# Swapping side chains on a minibinder for N-alpha-acetyltransferase 80

The target was the N-acetyltransferase domain of human N-alpha-acetyltransferase 80.

Target sequence: LTLEPVHRRPELLDACADLINDQWPRSRTSRLHSLGQSSDAFPLCLMLLSPHPTLEAAPVVVGHARLSRVLNQPQSLLVETVVVARALRGRGFGRRLMEGLEVFARARGFRKLHLTTHDQVHFYTHLGYQLGEPVQGLVFTSRRLPAT

Starting binder: SDDDELELLVEFLIGIKGNKRLFVELYKNKKGKYSLSLMVRDKDTGKEEELGVLKEPVSKEKFIKNMDKIKKIVEDQGFSFDLLKKAVKEVLQ

Computed backbone of the complex, before any changes:
């Protein structure tokens, strides 16, 4: 499994849009526009990629997350639109995705990941996320990531 | 045309209210003119609505002065305009 930004693999854009739309339907045009905003300067859309069983085939998009900057928290990112392929849920891919996001963010100097959830609290708590200071509602924050 | 094409420079989360995420999106065109959108995104549907903005691209100096026009909208949403303006100034340095 690998994590790659959607803007570095534009041939996978349609597959990524399909993955997200299976969970949260939008018009194709709206979804492709949103994914097209991805850049190294954020917002950034990351894909979790699995090798296709046939070595000659393109990798399979099995997960996604969007990373956005947070006002007045230069070392923080907001994680949104966390999706794992429906057929692969409950098999540890969600854990793999979040662990990969942490490595990705740490490599770029970020120290914290934030997200909100009301139905996946147990999952994120087991990954070491803690209830953060609320702005409105529940906000969960990763443990402080090492600077290096 | 190229003059109307806007590049997204940064998107900041500025606040969360229930399922709504409030973002500021800062744009620049090829002429070095800046504009800003205040966006609300629904966490569950991903639907976006534009609350209001400085949509006419203007020079950096005029843009920073024009930000005062959105102070009430930002503060009515319960967020600090002063912190937003500071963050935008830092991005534009």
């Amino acid at each position: 499994l690998t994590l790659e930004p959607v803007h570095r693999r534009p041939e996978l854009l349609d597959a990524c849009a399909d993955l997200i739309n299976d969970q949260w339907p939008r018009s194709r045009t709206s979804r492709l526009h949103s994914l097209g905003q991805s850049s190294d300067a954020f917002p950034l859309c990351l894909m979790l990629l699995s090798p296709h069983p046939t070595l000659e085939a393109a990798p399979v998009v099995v997960g996604h997350a969007r990373l956005s900057r947070v006002l007045n928290q230069p070392q923080s990112l907001l994680v949104e639109t966390v999706v794992v392929a429906r057929a692969l849920r409950g098999r540890g891919f969600g854990r793999r995705l979040m662990e990969g996001l942490e490595v990705f963010a740490r490599a770029r100097g970020f120290r914290k990941l934030h997200l909100t959830t009301h139905d996946q609290v147990h999952f994120y708590t087991h990954l070491g996320y803690q209830l953060g200071e609320p702005v409105q509602g529940l906000v969960f924050t990763s443990r402080r990531l090492p600077a290096t | 045309s190229d003059d109307d094409e806007l590049e997204l420079l940064v998107e900041f989360l500025i606040g969360i209210k229930g399922n709504k995420r409030l973002f500021v999106e800062l744009y620049k065109n090829k002429k070095g003119k800046y504009s800003l959108s205040l966006m609300v995104r629904d966490k569950d549907t991903g639907k976006e609505e534009e609350l209001g903005v400085l949509k006419e691209p203007v020079s950096k100096e005029k843009f920073i002065k024009n930000m005062d026009k959105i102070k009430k909208i930002v503060e009515d949403q319960g967020f600090s305009f002063d912190l937003l303006k500071k963050a935008v100034k830092e991005v534009l340095q």

All structures and binding effects here were computed rather than measured, so they may be mistaken.

1. Swapping F12E and F23Y into the starting binder was expected to weaken binding. The binder's F12, on strand 1, had rested against target R69, and its F23, on strand 2, against target L78. The variant could not be placed reliably on the target, leaving its contacts unknown. Making two hydrophobic side chains more polar may have cost packing, and neither swap was kept.

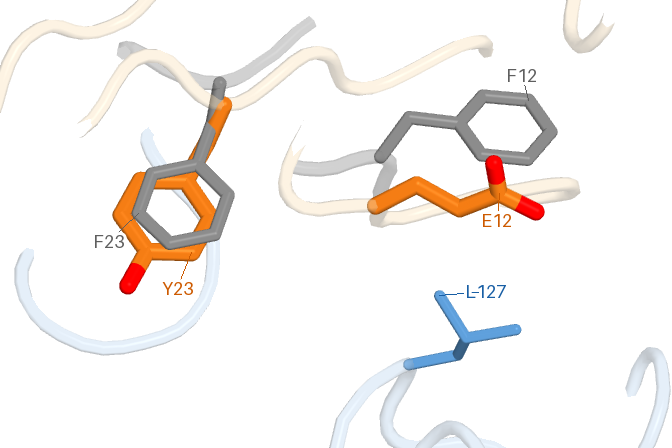
F12E and F23Y with target L127, the old binder overlaid on the new pose, with old side chains in gray, new ones in orange and target residues in blue. These views use one predicted model apiece and draw its polar contacts as dashes; only those that persist from model to model count as bonds in the text.

2. For K17D, R21I and G46D, predicted binding held about steady. In the binder, K17 had no consistent partner, R21 hydrogen-bonded to target T116, and the backbone of G46 bonded to target R26. The new pose was too uncertain to explain why so little changed. The starting binder remained the best design so far.

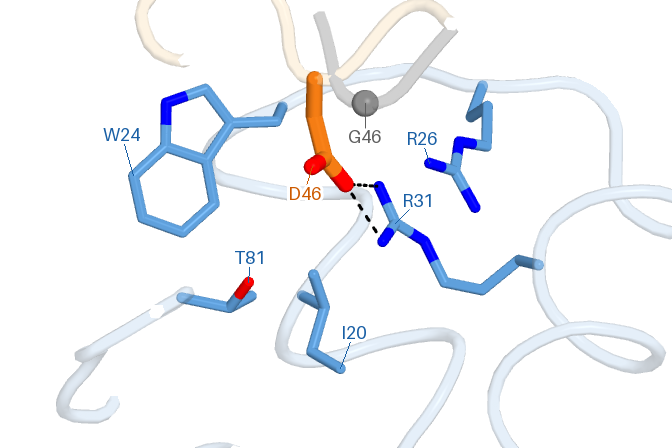
G46D with target I20, W24, R26, R31 and T81.

3. F12Y, K17N and L83A were flagged for a possible loss of affinity. Binder F12 had lain against target R69, and binder L83, on helix 2, against target N72. No dependable pose emerged. The added hydroxyl or the shortened helix side chain could have disturbed packing, but their effects could not be separated, and all three swaps were dropped.

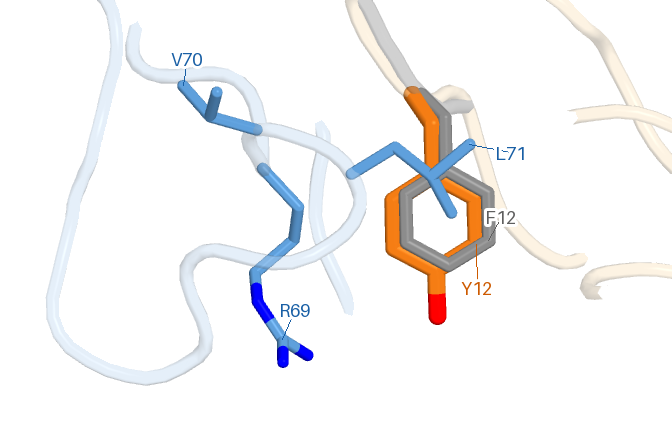
F12Y with target R69, V70 and L71.

4. E11D with D44F was predicted to weaken binding. Binder E11 had made a salt bridge to target R66, hydrogen-bonded to S68 and touched P43, while binder D44 had a backbone hydrogen bond with target W24. Aspartate keeps glutamate's charge but is one carbon shorter, so it may have fallen short of those partners. The modelled pose was too doubtful to confirm this, and the pair was discarded.

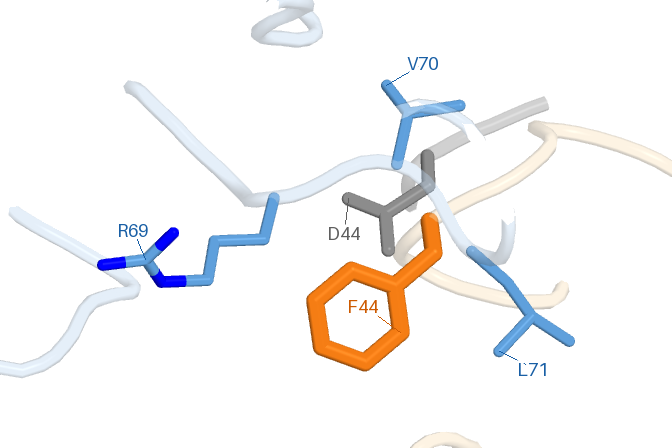
D44F with target R69, V70 and L71, the old binder overlaid on the new pose.

5. With L8I and L83E, computed binding was lower. Binder L8 had nestled against target Q37 and P43, and binder L83 against target N72. The new contacts were unresolved, though putting a charge where leucine had packed was a plausible cost. The starting binder stayed in place.

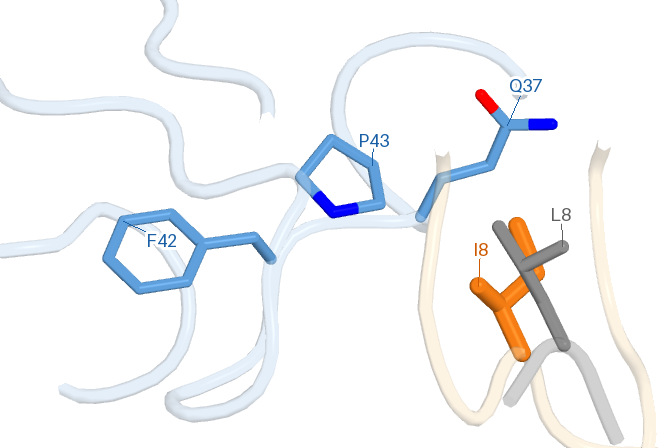
L8I with target Q37, F42 and P43.

6. R21Y, D44K and V91E were flagged for a possible large gain in affinity. Binder Y21 kept the hydrogen bond to target T116 and added packing against L78 and E80, as suits a broad ring with a polar tip. Binder K44 retained the backbone bond with target W24. On helix 2, where V91 had lacked a regular partner, E91 formed a salt bridge with target R69. The ring and the bridge were likely contributors, though neither was tested alone. This variant became the best design so far.

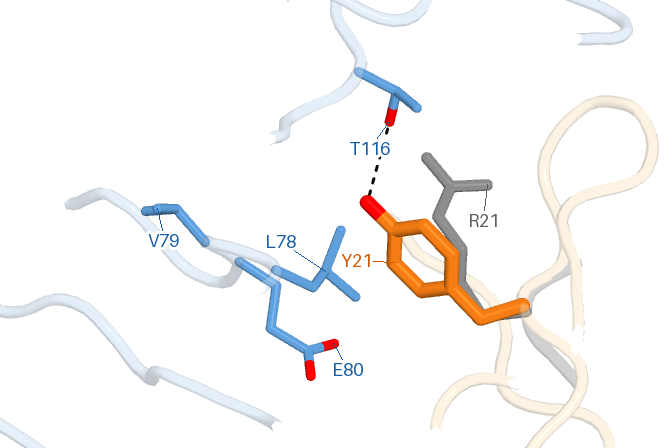
R21Y with target L78, V79, E80 and T116.

7. Adding D3E and V40S was expected to improve binding. Neither binder position, one in a loop and the other on strand 3, made lasting contact with the target before or after. Binder Y21 did gain packing against target T116, so the benefit may have been indirect. Both swaps were carried forward.

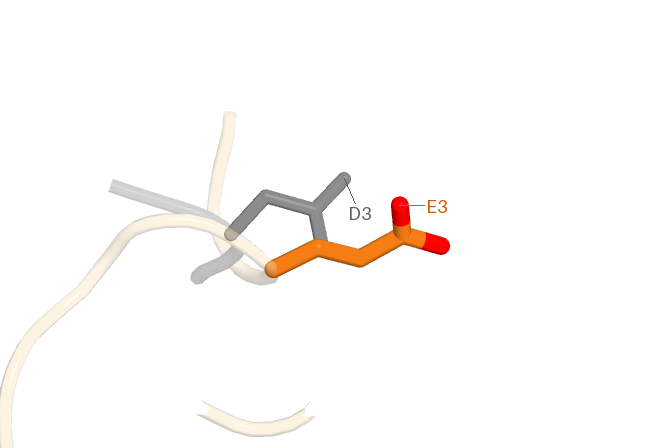
D3E, with no target residue near enough to be drawn.

8. For L8I and K44D, modelled binding was about level with the best design so far. Binder I8 met target Q37 and P43 just as leucine had. Binder K44 by now only grazed target W24 and H118, and aspartate restored the backbone bond with W24. Binder I16 also gained a backbone hydrogen bond to target Q136. These additions brought no clear predicted benefit, and the swaps were left behind.

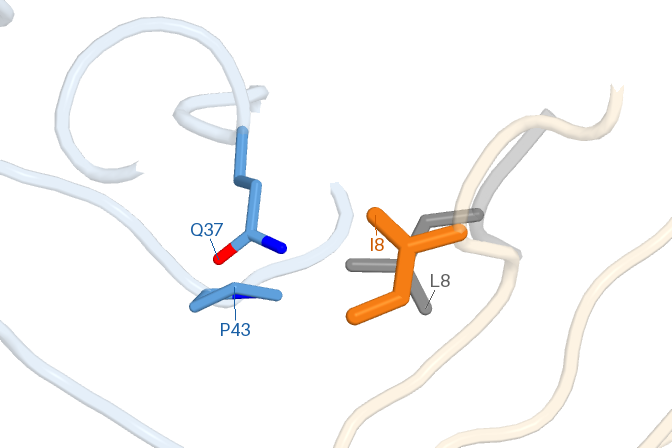
L8I with target Q37 and P43.

9. I16D, Y21H and T45Y drew a flag for a possible steep drop in affinity. On strand 1, binder I16 had packed against target V135, whereas D16 lay against V139 and F140, probably poor company for a charge. Binder H21 still touched target L78 and hydrogen-bonded to T116, but its smaller ring lost the packing on E80 and T116. Binder position 45 only brushed target R26 either way. Elsewhere, binder A87 lost target L71, while binder L13 and K44 picked up target F140 and H118, respectively. Those gains apparently did not compensate, and the variant was set aside.

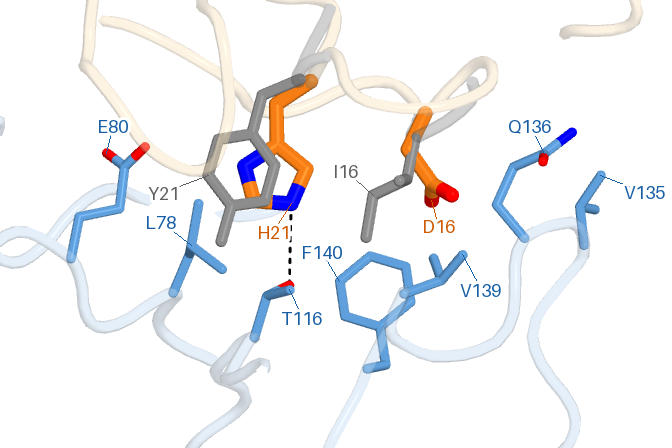
Y21H and I16D with target L78, E80, T116, V135, V139 and F140.

10. E11I with I16L was expected to weaken binding sharply. Isoleucine could supply neither binder E11's salt bridge to target R66 nor its hydrogen bond to S68. That loss may have outweighed any relief from repulsion by nearby target E80. Leucine at binder position 16 might also have fitted target V135 differently, but there was no trustworthy pose to check. Neither swap was kept.

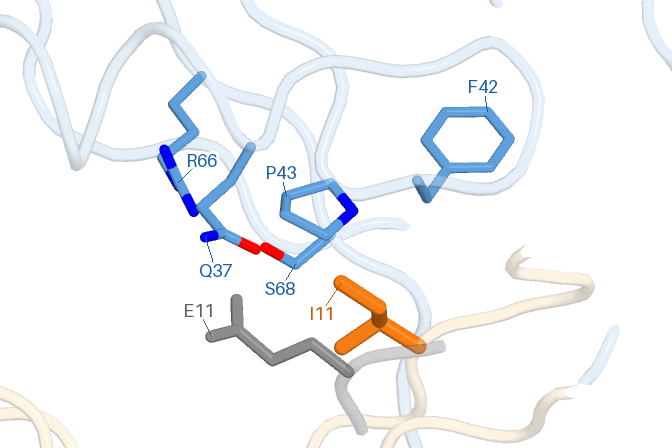
E11I with target Q37, F42, P43, R66 and S68.

11. For F23R and E91A, predicted binding was far lower. One swap put a charge where binder F23 had met the hydrophobic target L78, and the other removed the acid that paired with target R69. Either could have mattered, and the variant's placement was uncertain. The best design so far was unchanged.

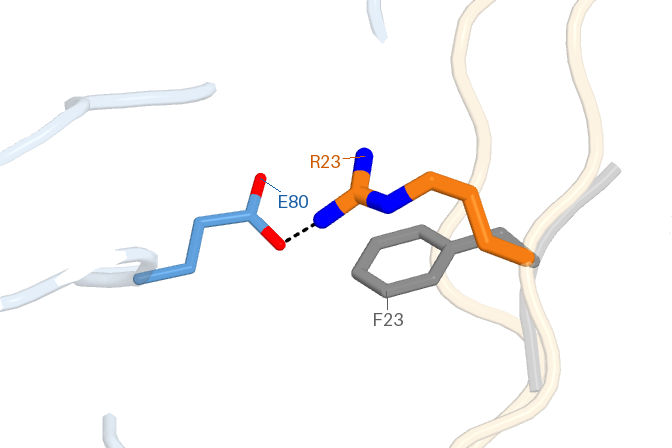
F23R with target E80, the old binder overlaid on the new pose.

12. E11M, F12S and F23S were flagged for a possible large loss of affinity. Methionine removed the charge that had faced target R66. Small, polar serines replaced binder F12, which had covered target R69 and L71, and binder F23, which had covered target L78. No convincing pose was found, perhaps because so much contact surface was gone, and the swaps were dropped.

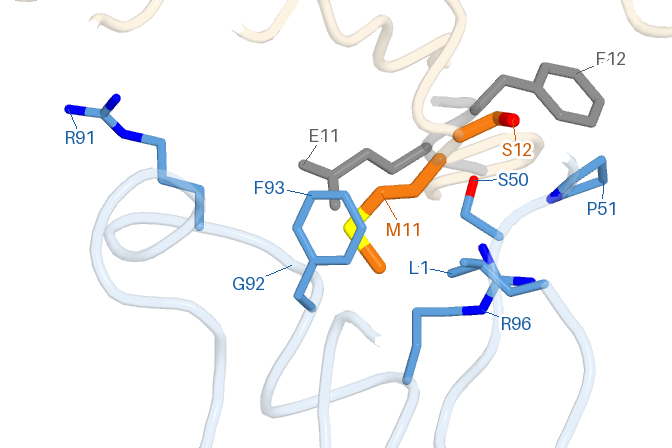
E11M and F12S with target residues including S50, P51, R91 and F93, the old binder overlaid on the new pose.

13. L51I alone was expected to improve binding slightly. This binder position on strand 4 had no persistent target contact as either leucine or isoleucine, so the contacts did not explain the small gain. The swap joined the best design so far.

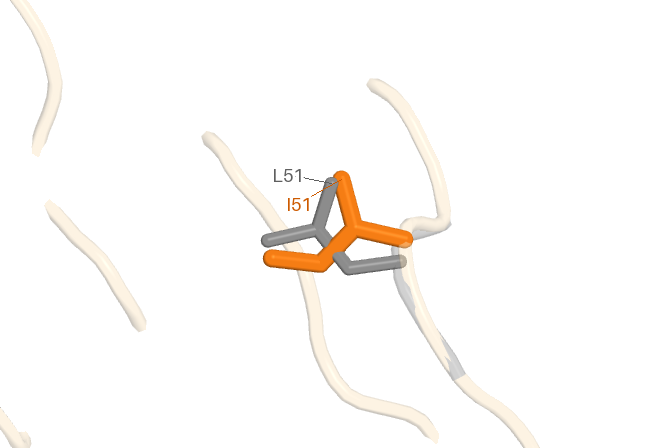
L51I, with no target residue near enough to be drawn.

14. With L13Y and E91D, computed binding was much lower. Binder L13 had hydrogen-bonded backbone to backbone with target R69 and L71, with its side chain tucked against V70 and L78. A bulkier tyrosine may have crowded that pairing, while the shorter aspartate may have struggled to reach target R69. Without a reliable pose, both ideas remained guesses. The pair was discarded.

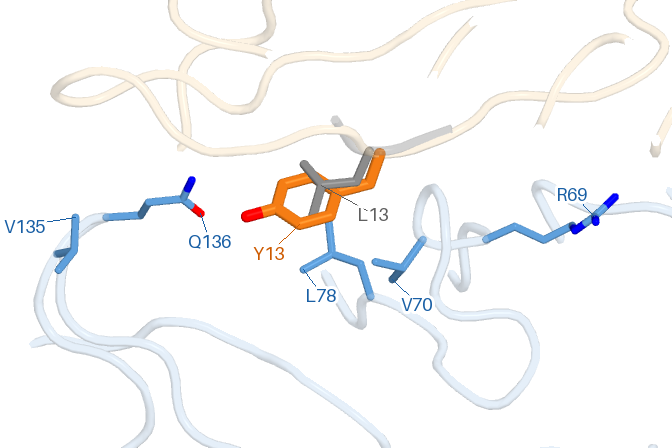
L13Y with target R69, V70, L78, V135 and Q136.

15. F12R and I14P drew a flag for a possible major fall in affinity. Binder F12 and I14 had both leaned on target L71, and F12 on target R69 too. Arginine risked repulsion from R69, and proline, which lacks a backbone NH, tends to disrupt strands. The new contacts could not be established, and neither swap was adopted.

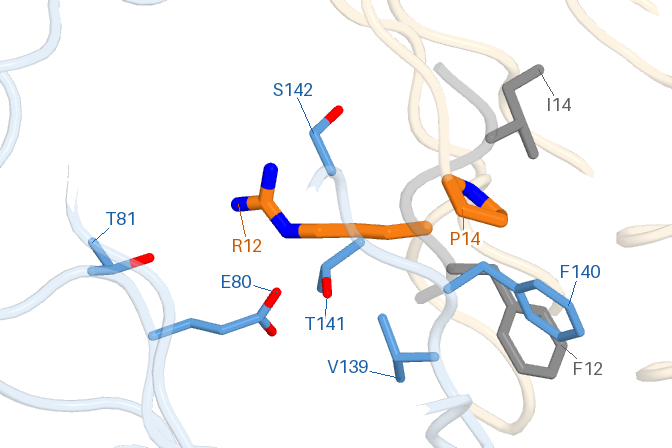
F12R and I14P with target E80, T81 and V139 through S142, the old binder overlaid on the new pose.

The best design overall was variant 13, carrying D3E, R21Y, V40S, D44K, L51I and V91E. It was predicted to bind far better than the starting binder, with moderate confidence in the modelled interface.

Final binder: SDEDELELLVEFLIGIKGNKYLFVELYKNKKGKYSLSLMSRDKKTGKEEEIGVLKEPVSKEKFIKNMDKIKKIVEDQGFSFDLLKKAVKEELQ

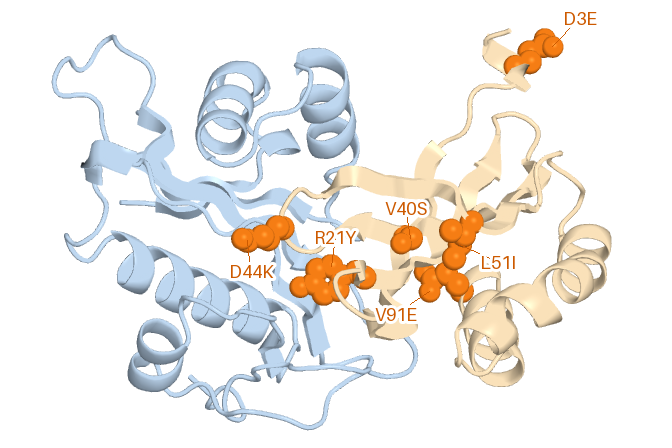
The final complex, with the target in pale blue, the binder in pale orange and side chains that differ from the start as orange spheres.

The predictions favored a binder built around strand 1, with L13 pairing its backbone with target R69 and L71. Hydrophobic binder side chains surrounded that pairing: F12, I14 and L84 on target L71, F23 on target L78, I16 on target V135 and L83 on target N72. Binder position 8 reached target Q37 and P43 as either leucine or isoleucine.

Among polar contacts, the favored design had glutamates at binder positions 11 and 91, facing target R66 and R69, and binder R41 opposite target E80. Tyrosine at binder position 21 combined ring packing with a hydrogen bond to target T116. Binder position 44 bonded through the backbone and appeared to accept either charge.

The predictions argued against shortening or neutralizing those glutamates, putting polar or charged residues at binder positions 12, 16 and 23, enlarging L13, or placing proline in strand 1. All of those changes came with other swaps, so each is a reason for caution whose individual cost remains unknown.